The surface this antibody Fv covers on its target, a DUF4440 domain-containing protein, consists of a helix, the loop leading into it and a neighbouring strand. The helix offers hydrophobic side chains at one end, charged ones in the middle and small alanines at the other end.

Target sequence: MRRYARQAIFAILLPLSTVAAQQPLSPQLPSQSSHSSALDPLAVPSAVSPLAQPSASPGVLFLYDLEHRFAASVAAGGGKAFATWFADDAVALNNGRPAVLGRGNIAASATWDPHTYQLTWTPQGAQMLPSNDSGFTWGHYEGHSVDQHGQPVVTAGRYITLWKKTADGSWKVVLDASANEPPAAGDCCTLPKP

Starting Fv: VH: EVQLVQSGAEVKKPGSSVKVSCKASGGSIKQDDISWVRQAPGQGLEWMGVIFVSVGATNYAQKFQGRVTITADESTSTAYMELSSLRSEDTAVYYCARRHMYKLDSWSWGQGTLVTVSS VL: NFMLTQPHSVSESPGKTVTISCTRSSGSISDNSVQWYQQRPGSAPTTVIYEDDERSSGVPDRFSGSIDSSSNSASLTISGLKTEDEADYYCQSKDYDTAEDVFGGGTKLTVL

Predicted structure:
Amino acid sequence: MRRYARQAIFAILLPLSTVAAQQPLSPQLPSQSSHSSALDPLAVPSAVSPLAQPSASPGVLFLYDLEHRFAASVAAGGGKAFATWFADDAVALNNGRPAVLGRGNIAASATWDPHTYQLTWTPQGAQMLPSNDSGFTWGHYEGHSVDQHGQPVVTAGRYITLWKKTADGSWKVVLDASANEPPAAGDCCTLPKP
Amino acid sequence: EVQLVQSGAEVKKPGSSVKVSCKASGGSIKQDDISWVRQAPGQGLEWMGVIFVSVGATNYAQKFQGRVTITADESTSTAYMELSSLRSEDTAVYYCARRHMYKLDSWSWGQGTLVTVSS
Amino acid sequence: NFMLTQPHSVSESPGKTVTISCTRSSGSISDNSVQWYQQRPGSAPTTVIYEDDERSSGVPDRFSGSIDSSSNSASLTISGLKTEDEADYYCQSKDYDTAEDVFGGGTKLTVL
């Protein structure tokens, strides 16, 4: 019997190539002009990092906490735990696969055993929408398993999770989607050759 | 399994600063949240702040805003809490608490660091 | 921030059941997960319940957590009380508006 055939849920995690814009917080190095006078009114300070913010907004901090709780739950409970985080009418979207509509169908697909498949993810950003009752997180995901020969299998990509506060005050996932990551281009501060 | 080991007890003068360290054994802290919680003698637990290590975001309790700084050094798996402008009422045991991103029973507590502020 | 109000102390005999309440003063108790910590004298706290009703590893199943939306409260229930359960217990939840963690005042449990 093929245990690996049950990884249809990995469709959420299948990496495909993508062209994603980099975060605008990568180095905004110089905003300069080059002219000088006695008090150099044209001197432009060195680029200031987009922010040395002491903290993110409370909404963003809340979403990071929520994302951490979600990730920890799934790491321990696998597919069963994954499905419990979804709203009844939630949608899961995976590259190249039909949309999965509703928590019942998501639960039917999300049946992996966390001892044989580990789904993990690392947030890279979040935004709480102005209503303060919905927002999203995004980042990098990885699925780790072994094939029938005991060799490691890793699937990876980007994810977005859309969170919404429900009528009972709890927060649930209403959209889970995967996307490809860009090809490895090196560090963010290395200019590619044209 | 993962242990948090904090720096040793300190005696400080009013108006000075203290920096307490919290080293995690057994792996990277990059995926974790590290909170700092204090407990004055005979009192309850009081949350001071948190760092979300993966994104470098921090949040501080309003009471400590402007006096507390929480940082992390991923290369040494160590979090730090610095409290400035110390007063006698800052005398407490300071705990770090780690929520491990990949473990369900996620909260591990350090052994605590007694900071005594005496005039 | 909201407050989490716990009774200052509770007591009960070995083998009996005790419930420690944690009432949220404003906003909904369901806005965020509730954690419960046990602290013995001279020791660091340890987690007993997280995510409202999940037991930490090694915590006996006689410990349970629950949420009551109608009273805007969380509860820690300990059945089959043992003398080793004697400790201080704290609830904790996150404030949605500030993203700050809030602890209850703590409850001293005495097992007579």
């Amino acid at each position: 019997m093929r245990r690996y055939a049950r990884q249809a849920i990995f469709a959420i995690l299948l990496p495909l190539s993508t062209v994603a814009a980099q975060q605008p917080l990568s180095p905004q190095l110089p905003s300069q002009s080059s002219h000088s006078s006695a008090l150099d009114p044209l001197a432009v300070p060195s680029a200031v990092s987009p922010l040395a913010q002491p903290s993110a907004s409370p909404g963003v901090l809340f979403l990071y906490d929520l994302e951490h709780r979600f990730a920890a739950s799934v790491a321990a409970g696998g597919g069963k735990a994954f499905a419990t985080w979804f709203a009844d009418d939630a949608v899961a979207l995976n590259n190249g696969r039909p949309a999965v509509l509703g928590r019942g169908n998501i639960a039917a697909s999300a049946t992996w055993d966390p001892h044989t498949y580990q789904l993990t993810w690392t947030p890279q950003g979040a935004q709480m929408l102005p209503s303060n009752d919905s927002g999203f997180t995004w980042g990098h995901y990885e699925g780790h398993s072994v094939d029938q020969h005991g060799q490691p299998v890793v699937t990876a990509g980007r994810y977005i999770t859309l969170w919404k506060k429900t009528a009972d005050g709890s927060w649930k996932v209403v959209l889970d989607a995967s996307a490809n990551e860009p090809p490895a281009a090196g560090d963010c501060c290395t200019l590619p050759k044209p | 399994e993962v242990q948090l080991v904090q720096s040793g007890a300190e005696v400080k003068k009013p108006g000075s600063s203290v920096k307490v360290s919290c080293k995690a054994s057994g792996g990277s802290i990059k995926q974790d949240d590290i909170s700092w919680v204090r407990q004055a003698p005979g009192q309850g637990l009081e949350w001071m702040g948190v760092i979300f290590v993966s994104v470098g975001a921090t949040n501080y309790a309003q009471k400590f805003q402007g006096r507390v700084t929480i940082t992390a050094d991923e290369s040494t798996s160590t979090a730090y809490m610095e409290l400035s402008s110390l007063r006698s009422e800052d005398t407490a045991v300071y705990y770090c608490a780690r929520r491990h991103m990949y473990k369900l029973d996620s909260w591990s507590w350090g052994q605590g660091t007694l900071v005594t502020v005496s005039s | 921030n909201f407050m989490l109000t716990q009774p200052h102390s509770v007591s009960e005999s070995p083998g009996k059941t005790v419930t420690i309440s944690c009432t949220r003063s404003s906003g909904s108790i369901s806005d965020n997960s509730v954690q419960w910590y046990q602290q013995r004298p001279g020791s660091a706290p340890t987690t007993v319940i997280y995510e409202d009703d999940e037991r930490s590893s090694g915590v006996p199943d006689r410990f349970s957590g629950s949420i009551d939306s109608s009273s805007n409260s969380a509860s820690l229930t300990i059945s089959g009380l043992k003398t080793e359960d004697e400790a201080d217990y704290y609830c904790q939840s996150k404030d949605y508006d500030t993203a700050e963690d809030v602890f209850g005042g703590g409850t001293k449990l005495t097992v007579l």

Residues are numbered sequentially along each chain, not by an antibody scheme. Every structure and every effect on binding described here comes from computation rather than experiment. Each design is built on the current lead, initially the starting Fv, and compared with it.

## Design 1: light-chain E51P

Light-chain Glu51, in CDR-L2, forms a salt bridge with target Arg69. With proline in its place, the design ranks worse. The complex cannot be modelled reliably, but losing the charge pair is a plausible cause, as is proline's restriction of the backbone. Glu51 stays.

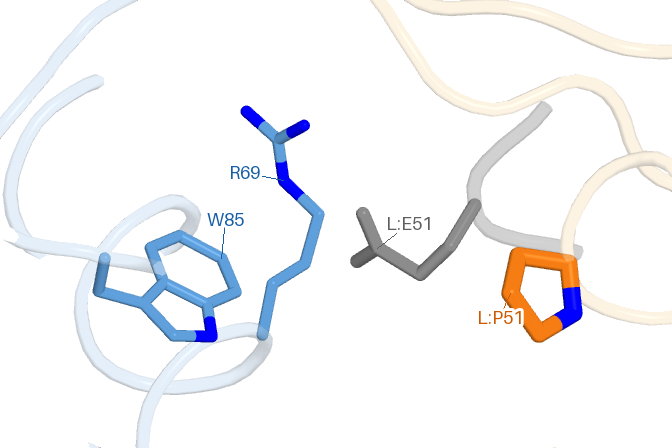
Light-chain E51P near target Arg69 and Trp85, with the old side chain gray, the new one orange and target residues blue. These views use one predicted model apiece and draw its polar contacts as dashes; the discussion ignores those that don't recur across predictions.

## Design 2: heavy-chain K103Y and light-chain D31W

Heavy-chain Lys103 in CDR-H3 only grazes target Ala72, while light-chain Asp31 in CDR-L1 makes a salt bridge with target Lys165. When both become aromatic, predicted binding is weaker, and neither swap is kept. Tryptophan cannot replace the salt bridge, but with no dependable model and no separate tests, the blame cannot be assigned.

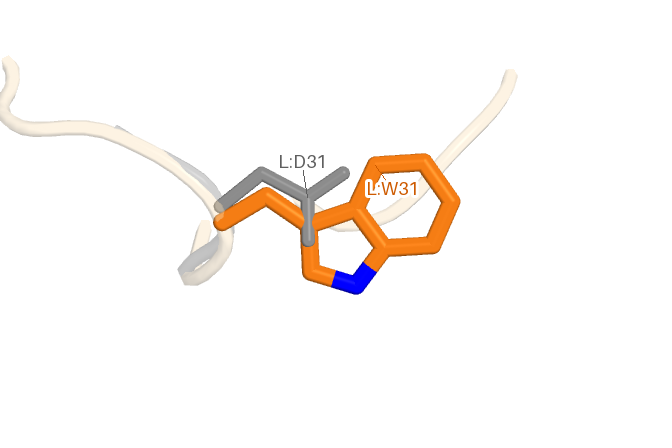
Light-chain D31W, with the old binder laid onto the new pose and no target residue near enough to draw.

## Design 3: light-chain S33P

Light-chain Ser33 in CDR-L1 lies just within reach of target Arg69. The swap to proline is predicted to be beneficial, and this design becomes the current lead. The proline ring rests against Arg69, probably giving the arginine's long side chain a nonpolar surface to lie on. It may also steady the loop.

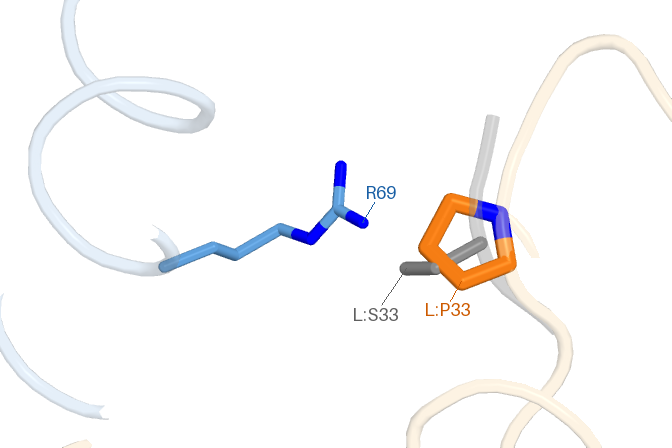
Light-chain S33P beside target Arg69.

## Design 4: heavy-chain M101E

Heavy-chain Met101 in CDR-H3 sits against target His68 and Ala71, and its backbone hydrogen-bonds to that of Ala72. The glutamate variant scores far below the current lead and is dropped. No trustworthy pose emerges, though a likely explanation is the cost of burying a charge where a nonpolar side chain fits.

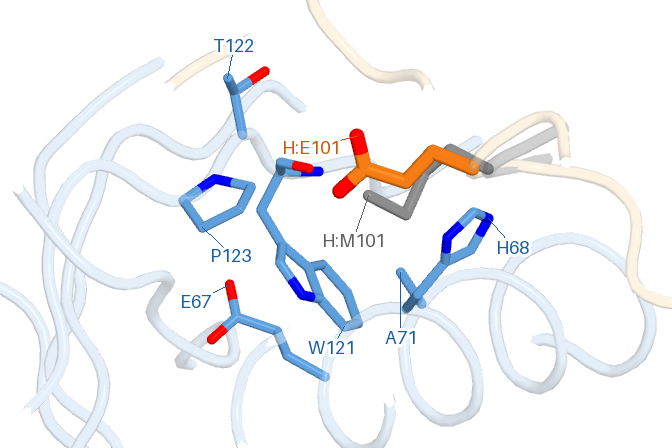
Heavy-chain M101E among target Glu67, His68, Ala71, Trp121 and Pro123.

## Design 5: heavy-chain A57E and T58S

In CDR-H2, heavy-chain Ala57 contacts target Tyr64, and heavy-chain Thr58 brushes target Ala56 and Leu61. The double swap ranks worse and is set aside. Glu57 meets target Ala56 instead of Tyr64, Ser58 has only a faint contact with Leu61, and heavy-chain Asp33 gains contact with target His68. Losing the fit against the tyrosine may matter, but the two swaps are not tested apart.

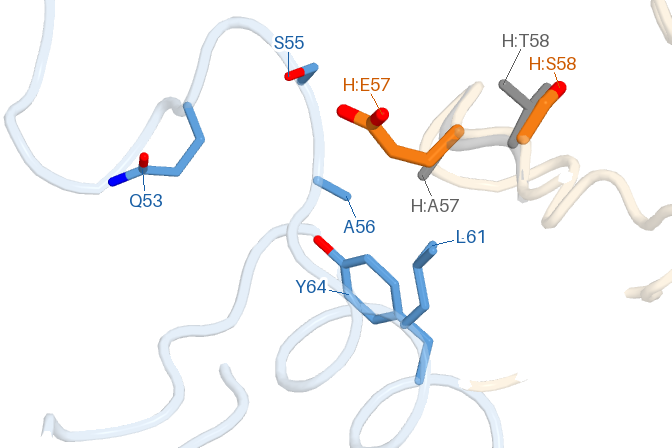
Heavy-chain A57E and T58S with target Ser55, Ala56, Leu61 and Tyr64.

## Design 6: heavy-chain Y102H

Heavy-chain Tyr102 in CDR-H3 spans target Ala75 on the helix and Thr120 on the strand. With histidine here, predicted binding is far stronger, giving a new current lead. His102 lies against Thr120 and Trp121 and hydrogen-bonds to the Trp121 backbone. Next door, heavy-chain Met101 gains contacts with target Glu67, Trp121 and Pro123. The smaller, polar ring seems to satisfy a backbone group on the strand while letting the methionine settle between strand and helix.

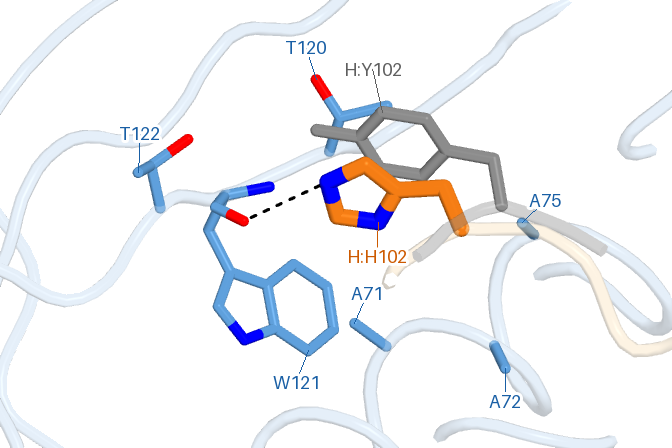
Heavy-chain Y102H with target Ala71, Ala75, Thr120 and Trp121.

## Design 7: light-chain A99M

Light-chain Ala99 in CDR-L3 touches target Pro58 and Leu61 at the hydrophobic end of the helix. Lengthening it to methionine is predicted to be neutral, so the current lead stands. Met99 also reaches target Phe62 and Asp65, and the pose shifts. The heavy chain gains hydrogen bonds to target Ser55, Ala56 and His68, but its Phe52 leaves Asp65 and its Met101 loses the backbone bond to Ala72. Gains and losses may simply cancel.

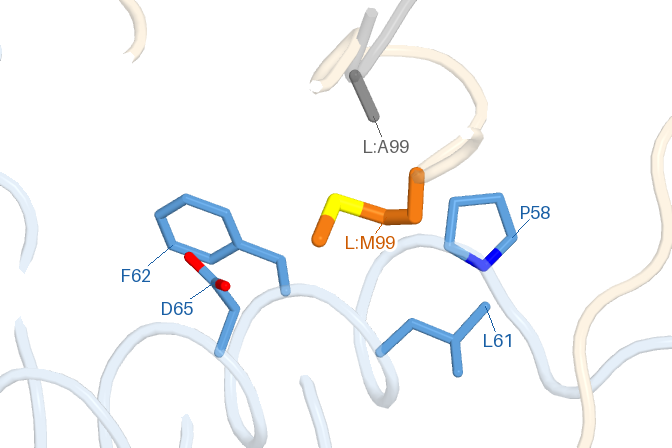
Light-chain A99M with target Pro58, Leu61, Phe62 and Asp65.

## Design 8: heavy-chain L104A and light-chain A99M

Heavy-chain Leu104 in CDR-H3 leans on target Ala72 and Ala76, and light-chain Ala99 again starts against Pro58 and Leu61. Together the swaps score above the current lead, and both are carried forward.

Ala104 hardly reaches the helix, while Met99 again adds Phe62 and Asp65. In the shifted pose, heavy-chain Lys30 and Gln31 meet target Thr122, and Gln31 bonds to the Trp121 backbone, although light-chain Tyr96 loses target Asn132 and Trp171. Since A99M alone is neutral, trimming the leucine appears to help, perhaps by letting the Fv reseat. Whether it helps without Met99 is untested.

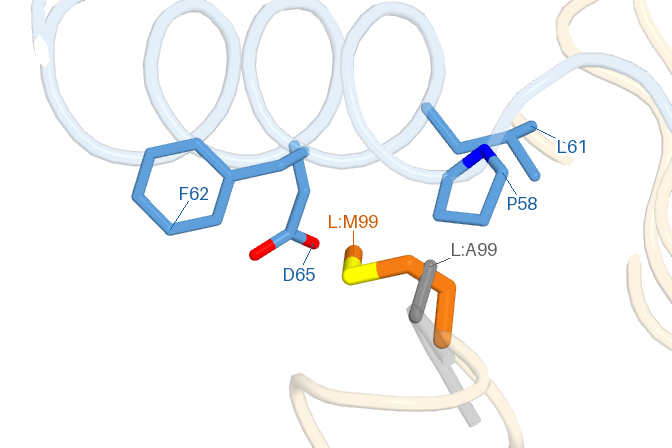
Light-chain A99M, one of the paired swaps, beside target Pro58, Leu61, Phe62 and Asp65.

## Design 9: heavy-chain D32Y

Heavy-chain Asp32 in CDR-H1 makes only marginal contact with target His68. Tyrosine here is predicted to be deleterious and is not retained. It finds no stable partner on the target, and neighbouring heavy-chain Gln31 loses its hydrogen bonds to target Trp121 and Thr122. Heavy-chain Arg99 also ends up near the like charge of target Arg69. Aspartate may therefore matter mainly by positioning its neighbours.

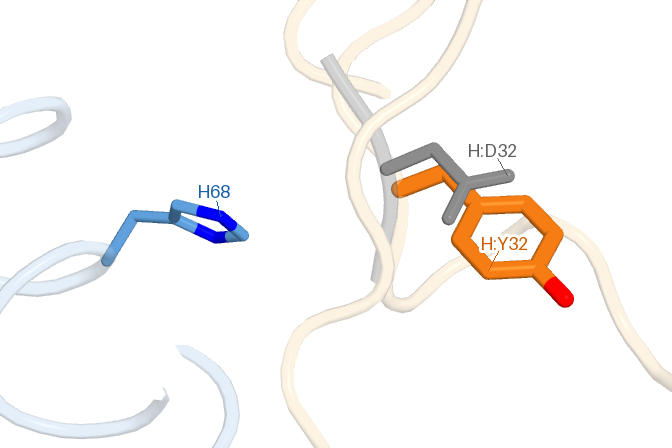
Heavy-chain D32Y near target His68.

## Design 10: heavy-chain D32I and D33G

Both heavy-chain aspartates face target His68, Asp32 loosely and Asp33 closely. Replacing them with isoleucine and glycine gives a design that ranks far worse, so both aspartates stay. Ile32 now contacts His68, but Gly33 does not. The pose moves, heavy-chain Met101 loses target Glu67 and His68, and heavy-chain Arg99 again approaches Arg69. Removing negative charge and loosening the backbone could each disturb the centre of the interface.

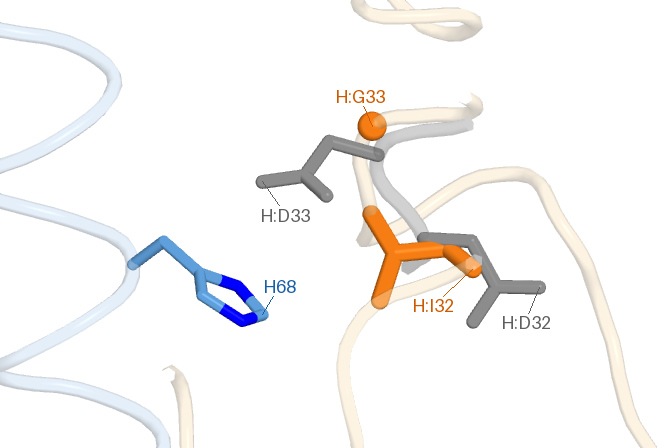
Heavy-chain D32I and D33G near target His68, with the old binder laid onto the new pose.

## Design 11: heavy-chain H102Y

Heavy-chain His102 now touches target Ala71, Thr120 and Trp121 and bonds to the Trp121 backbone. Predicted binding is weaker when tyrosine returns, so histidine remains. Tyr102 keeps only Thr120, and heavy-chain Gln31 and Met101 both lose their hold on Trp121. As in design 6, histidine appears to support its neighbours' contacts as well as making its own.

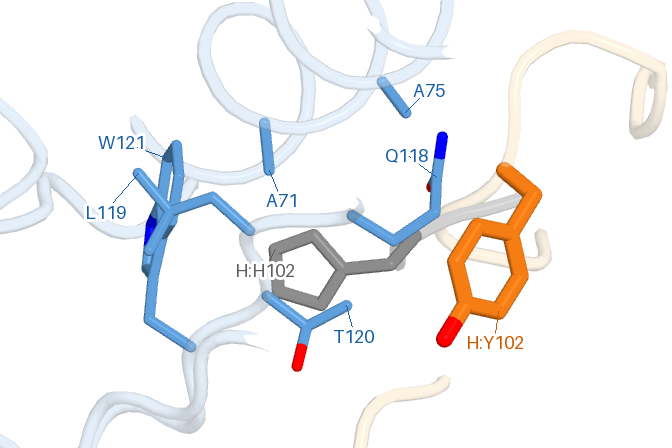
Heavy-chain H102Y with target Ala71, Ala75, Thr120 and Trp121.

## Design 12: heavy-chain F52T and light-chain K94R

Heavy-chain Phe52 in CDR-H2 covers target Leu61, Tyr64, Asp65 and His68, and light-chain Lys94 in CDR-L3 rests on Asp65. This pair of swaps scores below the current lead and is discarded. Arg94 forms a salt bridge with Asp65, but Thr52 makes no lasting contact, and the altered pose breaks the bridge from light-chain Glu51 to target Arg69. The new charge pair probably cannot repay these losses, though neither swap is isolated.

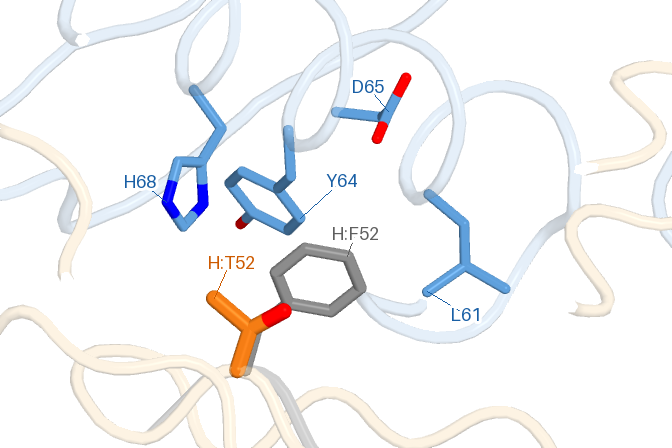
Heavy-chain F52T with target Leu61, Tyr64, Asp65 and His68.

## Design 13: heavy-chain T58V and S106G

Heavy-chain Thr58 now shares a backbone hydrogen bond with target Ala56, whereas heavy-chain Ser106 in CDR-H3 has no consistent contact with the target. The design with both swaps ranks better and becomes the current lead. Val58 keeps the backbone bond, Gly106 stays off the target, and heavy-chain Ala104 closes onto target Ala72. These small changes do not clearly explain the gain or show which swap provides it.

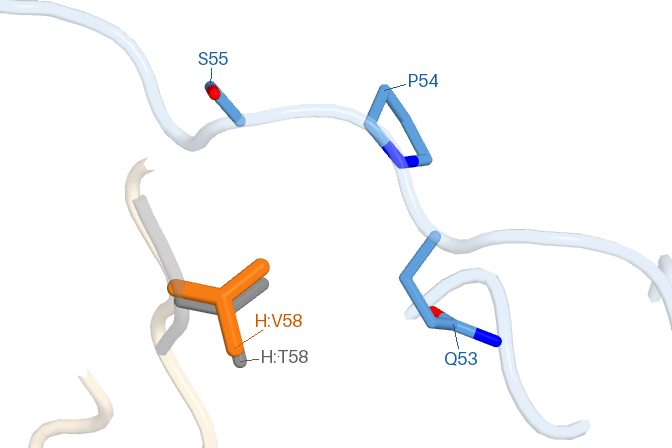
Heavy-chain T58V beside target Gln53, Pro54 and Ser55.

## Design 14: heavy-chain A104R

Heavy-chain Ala104 sits against target Ala72. With arginine there, the design scores about level with the current lead, and alanine is kept. Arg104 contacts target Ala76 instead, apparently an even trade. A long, flexible side chain is thus tolerated, so the result of design 8 is unlikely to reflect size alone.

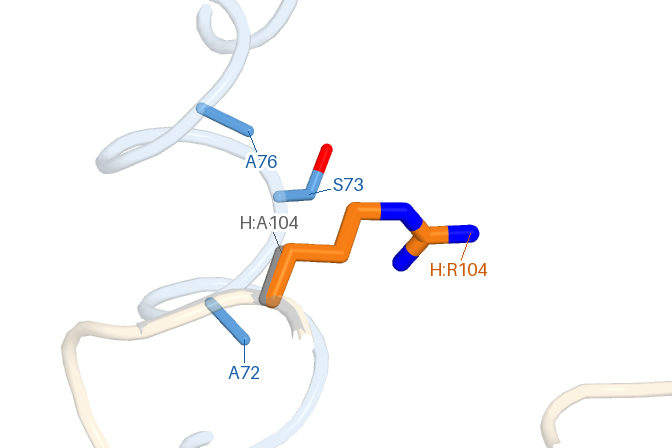
Heavy-chain A104R with target Ala72, Ser73 and Ala76.

## What this target wants

The best design overall is design 13, which ranks far better than the start and has a confidently predicted interface. It carries heavy-chain T58V, Y102H, L104A and S106G, and light-chain S33P and A99M.

Its sequence: VH: EVQLVQSGAEVKKPGSSVKVSCKASGGSIKQDDISWVRQAPGQGLEWMGVIFVSVGAVNYAQKFQGRVTITADESTSTAYMELSSLRSEDTAVYYCARRHMHKADGWSWGQGTLVTVSS VL: NFMLTQPHSVSESPGKTVTISCTRSSGSISDNPVQWYQQRPGSAPTTVIYEDDERSSGVPDRFSGSIDSSSNSASLTISGLKTEDEADYYCQSKDYDTMEDVFGGGTKLTVL

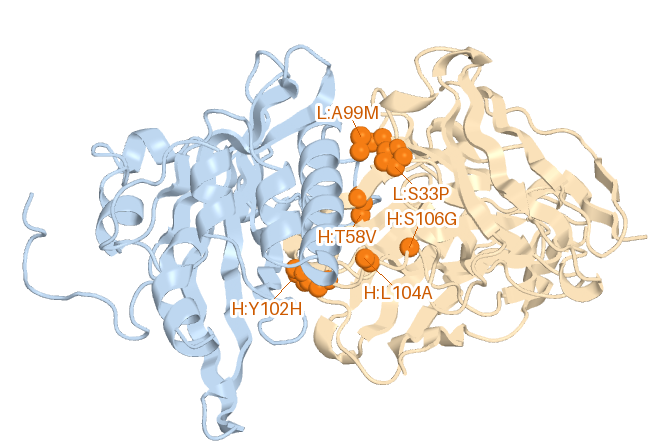
The whole final complex, with the target pale blue, the binder pale orange and side chains that differ from the start as orange spheres.

The predictions favor a binder that holds helix and strand together. The clearest preferences are in CDR-H3: nonpolar methionine at heavy-chain 101, and at 102 a histidine that can bond to the target Trp121 backbone. In the model, heavy-chain Gln31 adds hydrogen bonds to the strand, aromatic Phe52 and small Ala57 cover target Tyr64, and the backbone of Val58 holds the loop.

The charged middle of the helix is met by opposite charges, heavy-chain Arg99 for target Asp65 and light-chain Glu51 for Arg69, with light-chain Pro33 supplying nonpolar contact. Light-chain Met99 covers the hydrophobic end, but is favored only alongside heavy-chain L104A.

The predictions disfavor a negative charge at heavy-chain 101, tyrosine at heavy-chain 32 or 102, and proline in place of light-chain Glu51. Less certainly, because the evidence comes from paired swaps, they also argue against shrinking heavy-chain Phe52, putting glutamate at heavy-chain 57, or removing heavy-chain Asp33 or light-chain Asp31.